# Minibinder edits against a peptidase A2 domain-containing protein

The surface covered on the target, a peptidase A2 domain-containing protein, took in a short helix, parts of two strands and several loops. It mixed isoleucine and leucine side chains with charged and polar ones, and a 92-residue binder faced it with a four-stranded sheet. All structures and binding outcomes here were computed, and none had experimental support.

Target sequence: MEIEFDFREEQSRIFGQILRPVAEVTFINNEKEVLEYPYVDSGADISLIPKSVGNFLGFEIGKADEITEIKGIGERGVPIIIKKAKIRIGEKLFETRIAWALIEEVPLLLGRTDVFNLFDICFEKNKKTIFSE

Starting binder sequence: DITAMASYFARLEDDDGDDFYLLIDLELDEDGDLTTTVYVYRRKEFEKVGTSDDLDDLIDQFKAKGFKNPEAIDFLKEAFEESLEEFLEELQ

In silico complex, binder last:
Amino acid sequence: MEIEFDFREEQSRIFGQILRPVAEVTFINNEKEVLEYPYVDSGADISLIPKSVGNFLGFEIGKADEITEIKGIGERGVPIIIKKAKIRIGEKLFETRIAWALIEEVPLLLGRTDVFNLFDICFEKNKKTIFSE
Amino acid sequence: DITAMASYFARLEDDDGDDFYLLIDLELDEDGDLTTTVYVYRRKEFEKVGTSDDLDDLIDQFKAKGFKNPEAIDFLKEAFEESLEEFLEELQ
Repeated sequence: MEIEFDFREEQSRIFGQILRPVAEVTFINNEKEVLEYPYVDSGADISLIPKSVGNFLGFEIGKADEITEIKGIGERGVPIIIKKAKIRIGEKLFETRIAWALIEEVPLLLGRTDVFNLFDICFEKNKKTIFSE
Repeated sequence: DITAMASYFARLEDDDGDDFYLLIDLELDEDGDLTTTVYVYRRKEFEKVGTSDDLDDLIDQFKAKGFKNPEAIDFLKEAFEESLEEFLEELQ
């Protein structure tokens, strides 16, 4: 099975309009679903969602949850809690570990953990992301 | 039925010099009822230290749990006030 997603046109502060690889991803926790368009990021260890997306999915902070910080280019780490959820890409539905950020100002990312082993992922020039099994 | 939300996160130190994280969730429902929940994370454990619709009550709950840090209280006030300004703009 093969699924294609057009790159999304976005504004870059430095470079003007740029095309970025995104995928249609449904995040699912219990009976709650949200459709998002994360960047397909082979350099991200784990998928990342902002605080509000986890709130809509019904993620809750429990006493046993632990904060981990994901470091990027900036000086501050992004505080996250790891949650399990299901995601759907095309017709494929599977369980995945997700970094739920405790702040809102983070990119929405589809990362490697629990995802990249299930697909061959191809960027067709600056136009399409192609997922195939 | 949540119509608006905001979340704020701060990294602080407690009196013993240990890392002390403060998380503040604010939610506004369709009826205009505000709920603010404050979590503290330290020593690898979350604790819900207060929930209220009123800032003074929330500060009282926070202090009753032993959190007297002026920087943390100021952060709580700023988060609450900033969220109200944002929520009012959305209600126009």

Each candidate was made from the baseline, the best design up to that point, and compared with it. Edits always refer to the binder.

1. M5F/L23V was predicted to bind better than the starting design. On strand 1, M5 had packed against target S52 and N55, whereas F5 kept only N55. On strand 2, the smaller V23 retained target I61 but gave up K51 and L102. Binder F9 lost target I67, while binder F46 gained a backbone hydrogen bond to target K63. That bond may have helped, but neither edit could be credited alone. Both were carried forward.

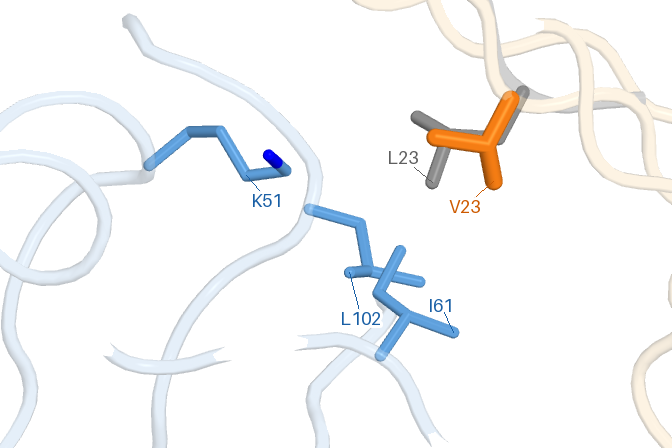
L23V beside target K51, I61 and L102, with the old side chain gray, the new one orange and target residues blue. Each close-up shows one of several predicted models, with close polar atoms joined by dashes; the text goes by what most predictions agree on, which may be fewer bonds.

2. With S7A/L88K, the modelled complex seemed more tightly bound. S7 on strand 1 had touched target K51, and A7 added I103, plausibly because a methyl group suited that nonpolar neighbor better than a hydroxyl. Position 88 on helix 2 made no lasting target contact either way. Binder F5 picked up target S52, binder V23 reached target L102, and binder F9 traded target I103 for I67. The pair entered the baseline.

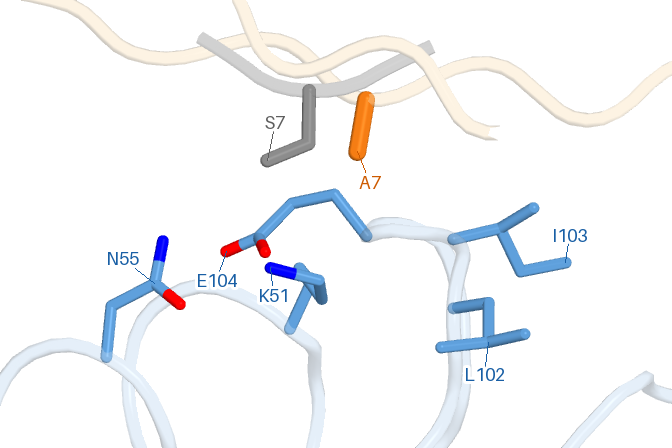
S7A near target K51, L102 and I103.

3. F5D/V23Y was expected to lower affinity sharply, and no reliable binding arrangement emerged. In the baseline, F5 lay against target K51, S52, N55 and E104, and V23 against target L102. Aspartate may have brought unwelcome charge near target E104, while tyrosine may have crowded the valine's site. Both were dropped.

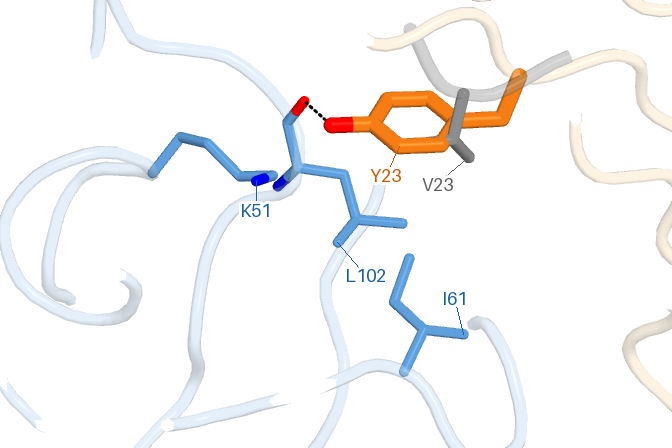
V23Y with target K51, I61 and L102.

4. Following F5I/R11F/D25Y/E45F, the complex was predicted to be far less stable and could not be modelled with confidence. Besides replacing the F5 ring, the edits removed two salt bridges, binder R11 to target E69 and binder D25 to target K51, and changed E45 beside target K63. Uncharged rings could not supply those pairings, though the blame could not be divided. The baseline stayed.

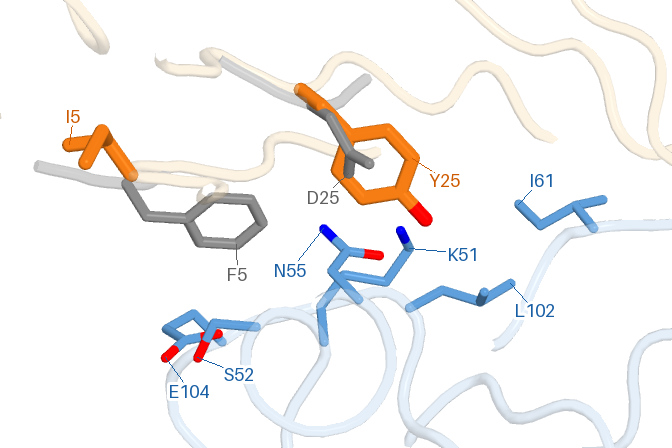
F5I/D25Y laid onto the baseline pose, near target K51, S52, N55 and E104.

5. Y8W/E27L/Y41R/F46T probably left the binder holding far less tightly, with its predicted placement uncertain. Y8 and E27 had only grazed the target. By contrast, Y41 on strand 3 had covered target E66 and I67, and F46 on strand 4 had spanned target I61, K63, D65, I67 and I81. Losing two rings from this isoleucine-rich patch seemed the likeliest cause, and the edits were discarded.

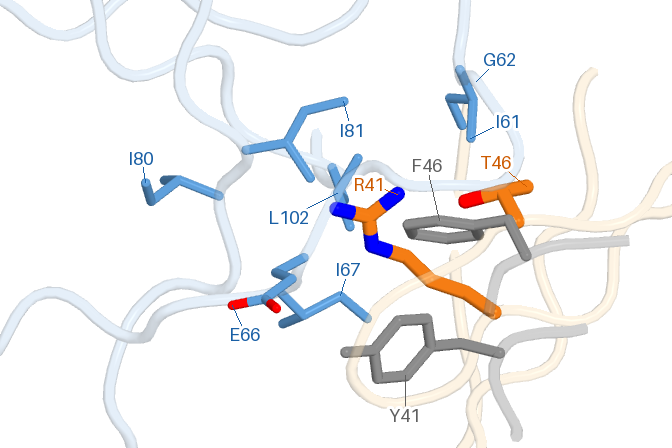
F46T/Y41R overlaid on the baseline pose, with target I61, E66, I67 and I81.

6. For F5Y/Y39N, predicted binding showed a loss relative to the baseline. Y5 still packed against target K51, S52 and E104, and now hydrogen-bonded to N55. On strand 3, the short, polar N39 lost the contact Y39 had made with target I61. Binder Y41 shifted from target E66 to I61, and binder V23 lost target L102. Since position 5 stayed engaged, Y39N looked the more costly edit. Neither was kept.

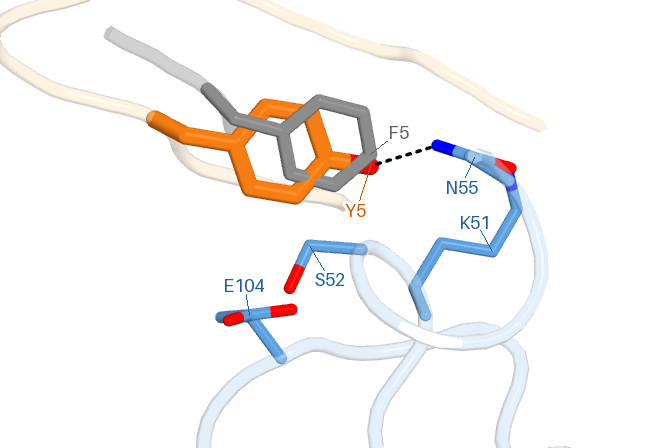
F5Y among target K51, S52, N55 and E104.

7. With F5L/E27A, the computed complex seemed much more loosely bound. L5 held none of the ring's four target contacts, and A27 on strand 2 lost a faint touch on target N55. Binder A4 met target S52, but binder F46 stopped packing against target K63. Leucine apparently could not cover the target helix as a flat ring did. The baseline was unchanged.

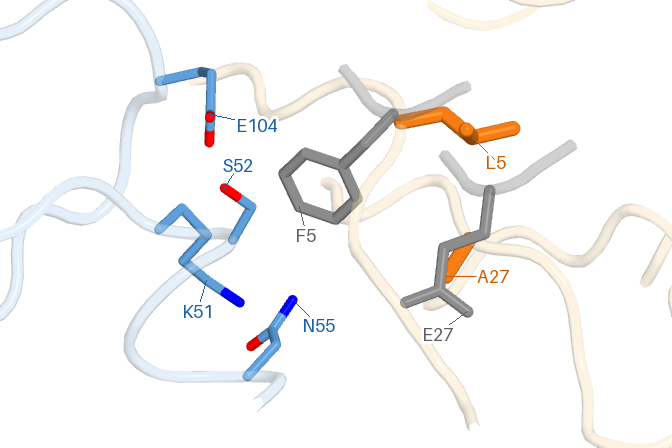
F5L/E27A facing target K51, S52, N55 and E104.

8. A7S/Y41V was expected to reduce affinity greatly and gave no dependable model of the complex. Serine replaced the methyl lying against target K51 and I103, and valine replaced the ring over target E66 and I67. Earlier designs had docked with S7, so suspicion fell mainly on Y41V. Both were set aside.

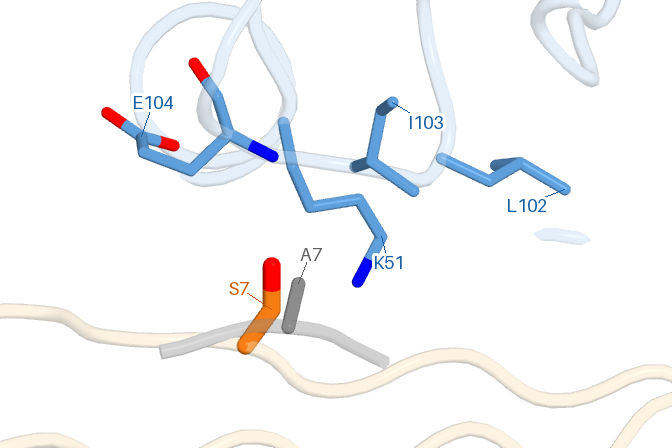
A7S next to target K51, L102, I103 and E104.

9. Following A7V/Y39H, predicted stability fell steeply, and the binder's position was unresolved. Branched valine may have been too wide for the space beside target K51 and I103. Histidine was also a smaller, more polar partner for target I61 than tyrosine. Neither edit went forward.

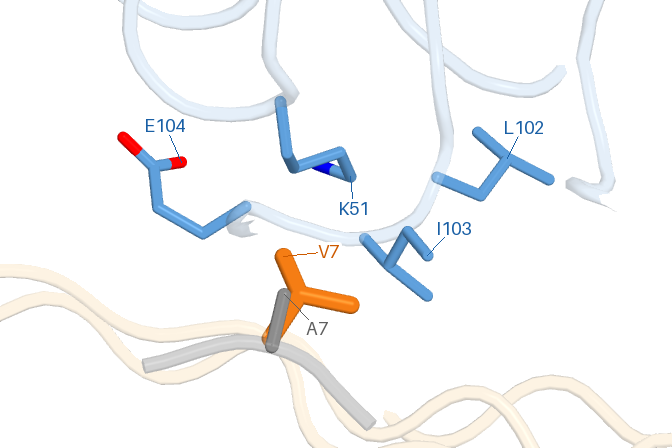
A7V beside target K51, L102, I103 and E104.

10. E27D/E45M probably left the binder much more weakly attached, according to the prediction. The shorter D27 no longer reached target N55, and M45 on strand 4 only brushed target K63, against which E45 had packed. An acid presumably suited that lysine better. Binder F5, A7 and F9 also lost target S52, I103 and L102 respectively, suggesting a wider shift. The pair was rejected.

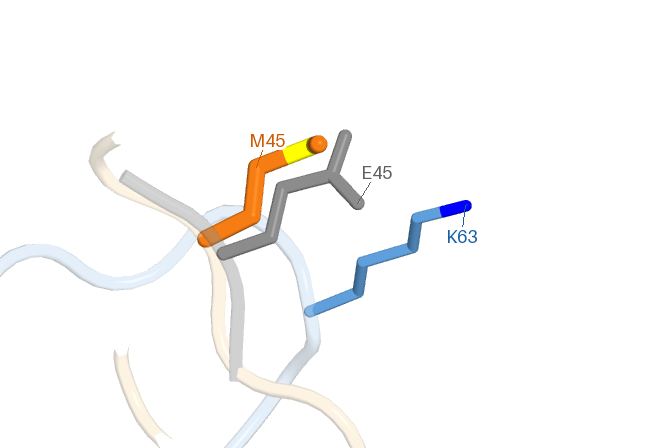
E45M alongside target K63.

11. D19K/V23L/D25E/T36V came out roughly level with the baseline in predicted binding. Positions 19 and 36 remained clear of the target, and L23 met target L102 as valine had. The longer E25 gave up packing against target K51 but kept the salt bridge and added a hydrogen bond to target N55. Binder E27 also bonded to that asparagine, while binder F46 lost packing on target K63. These conservative interface changes appeared tolerated, but the baseline was retained.

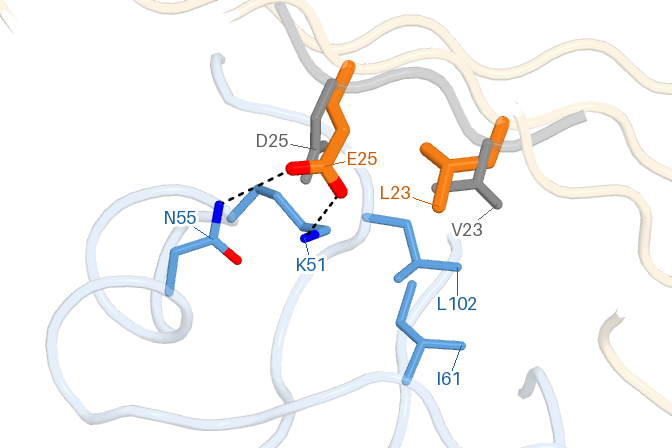
D25E/V23L with target K51, N55, I61 and L102.

12. With F5I/E27K, the modelled complex seemed far looser. Like leucine in candidate 7, I5 made no persistent target contact, and K27 lost the light touch on target N55. Again binder A4 met target S52 and binder F46 lost packing on target K63. The repeated pattern suggested that branched aliphatic side chains were poor substitutes for F5, although position 27 changed both times. The edits were dropped.

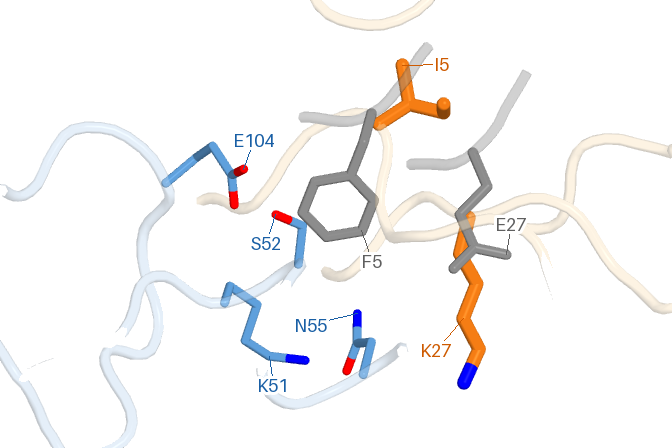
F5I/E27K near target K51, S52, N55 and E104.

13. A7L/D25A/Y41R/F46L was expected to cut affinity severely, and no trustworthy docking resulted. It enlarged the small residue beside target I103, removed the salt bridge to target K51 and took both rings off target I67. Any of these could have mattered, and none was kept.

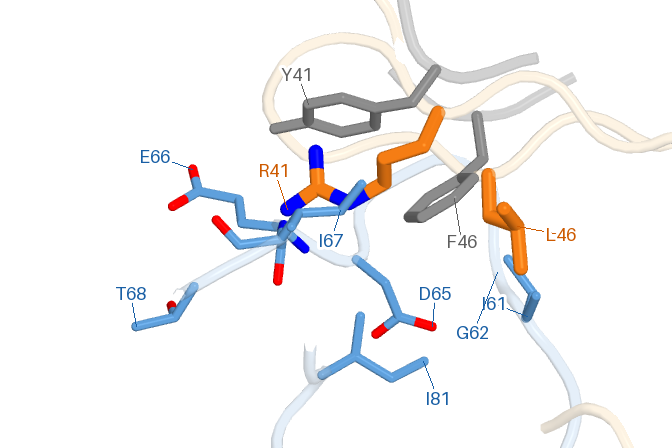
F46L/Y41R placed on the baseline pose, near target I61, E66, I67 and I81.

14. Following Y39W/F46G, the complex was computed to be much less stable, with no clear binding geometry. Glycine removed the side chain that had spanned target I61, I67 and I81, and may also have loosened strand 4. A larger ring at position 39, beside target I61, evidently did not compensate. The baseline stood.

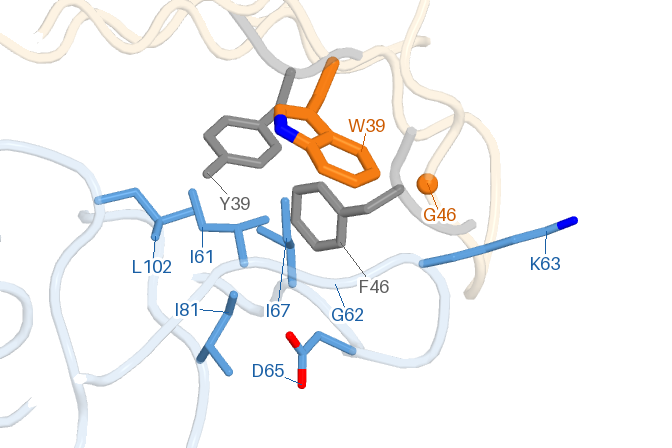
F46G/Y39W by target I61, K63, I67 and I81.

15. V23Y/D25H probably left binding far weaker, as the prediction could not place the binder reliably. Histidine removed the negative charge paired with target K51. Tyrosine at 23 had now accompanied two large losses, consistent with limited room near target L102, though it was never tried alone. Both edits were discarded.

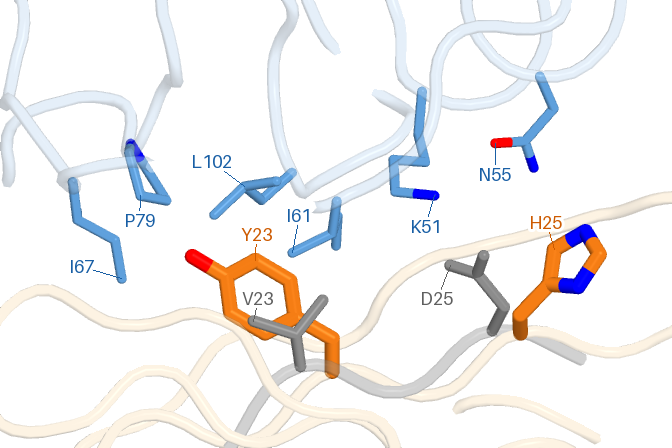
V23Y/D25H superposed on the baseline pose, with target K51, I61 and L102.

16. For Y21V/F46G, the predicted result was a large loss against the baseline, without a credible docked structure. Y21 on strand 2 and F46 had both packed against target I67, so the edits likely stripped cover from the same hydrophobic side chain. Neither was adopted.

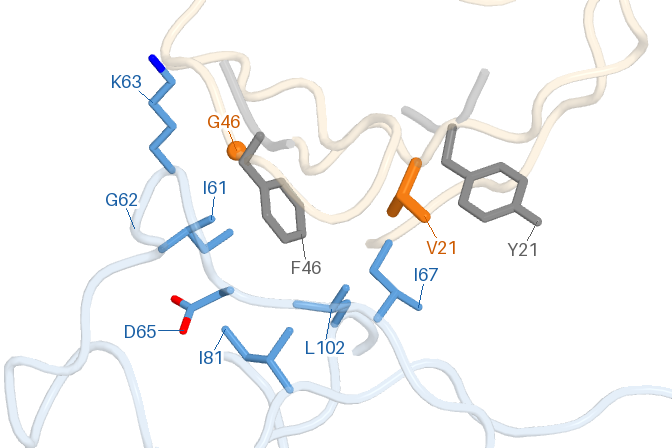
F46G/Y21V laid onto the baseline pose, around target I61, I67 and I81.

17. With A7N/E27D, the complex seemed far more loosely bound in the prediction, and its arrangement was uncertain. Asparagine put a larger, polar group where alanine had met target K51 and I103. E27D, at the fringe near target N55, had also featured in the loss for candidate 10, so it could not be cleared. The baseline remained.

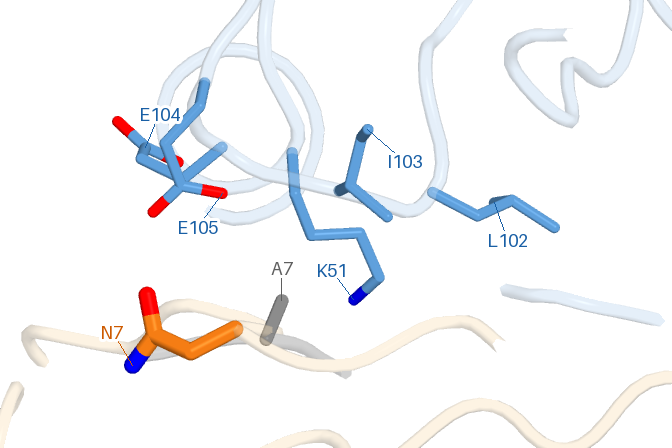
A7N near target K51, I103 and E104.

18. T3V/Y8F/D25E/F80Y was expected to raise affinity. Position 3 on strand 1 and position 80 on helix 2 stayed off the target, and F8, like Y8, only skimmed target L102 and I103. E25 kept the salt bridge to target K51 and added a hydrogen bond to N55. It had done the same in candidate 11 without a net gain, so the contacts did not fully explain the result. All four edits were carried forward.

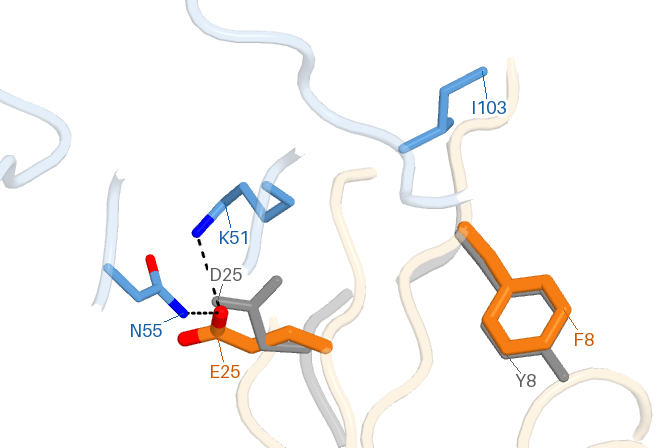
D25E/Y8F with target K51, N55 and I103.

Candidate 18 was the best design overall, with a confidently modelled interface and far better predicted binding than the start. It carried T3V/M5F/S7A/Y8F/L23V/D25E/F80Y/L88K.

Final binder sequence: DIVAFAAFFARLEDDDGDDFYLVIELELDEDGDLTTTVYVYRRKEFEKVGTSDDLDDLIDQFKAKGFKNPEAIDFLKEAYEESLEEFKEELQ

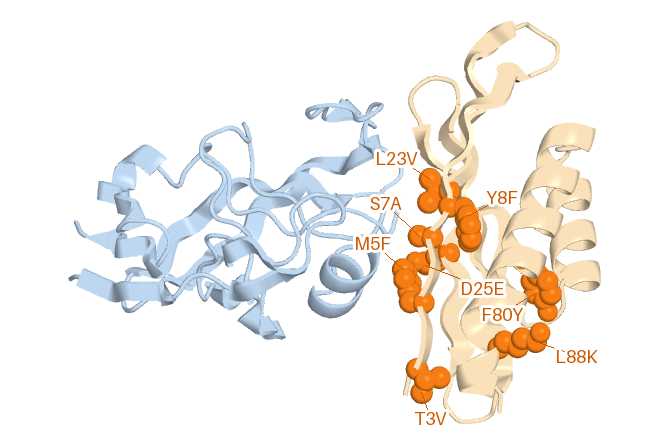
The final complex, with the target pale blue, the binder pale orange and side chains differing from the start as orange spheres.

## What the predictions favored

Because edits always came in groups, the preferences at single positions were inferences. The predictions favored aromatic cover for the target's hydrophobic patch: binder F46 across target I61, I67 and I81, binder Y39 on target I61, binder Y21 and Y41 on target I67, and binder F9 on target I67, P79 and L102. They also favored phenylalanine at binder position 5 against the target helix, a small alanine at 7 beside target I103, and valine or leucine at 23 against target L102.

Around this packing, the preferred designs kept complementary charges: an acid at binder position 25 for target K51, binder R11 for target E69, and binder E45 beside target K63. The changes to avoid, on these predictions, were replacing the contacting rings with non-aromatic side chains, adding bulk at 7, putting tyrosine at 23 and removing those charges. Replacing binder E27 also warranted caution, since every such candidate fared much worse despite that residue's light contact.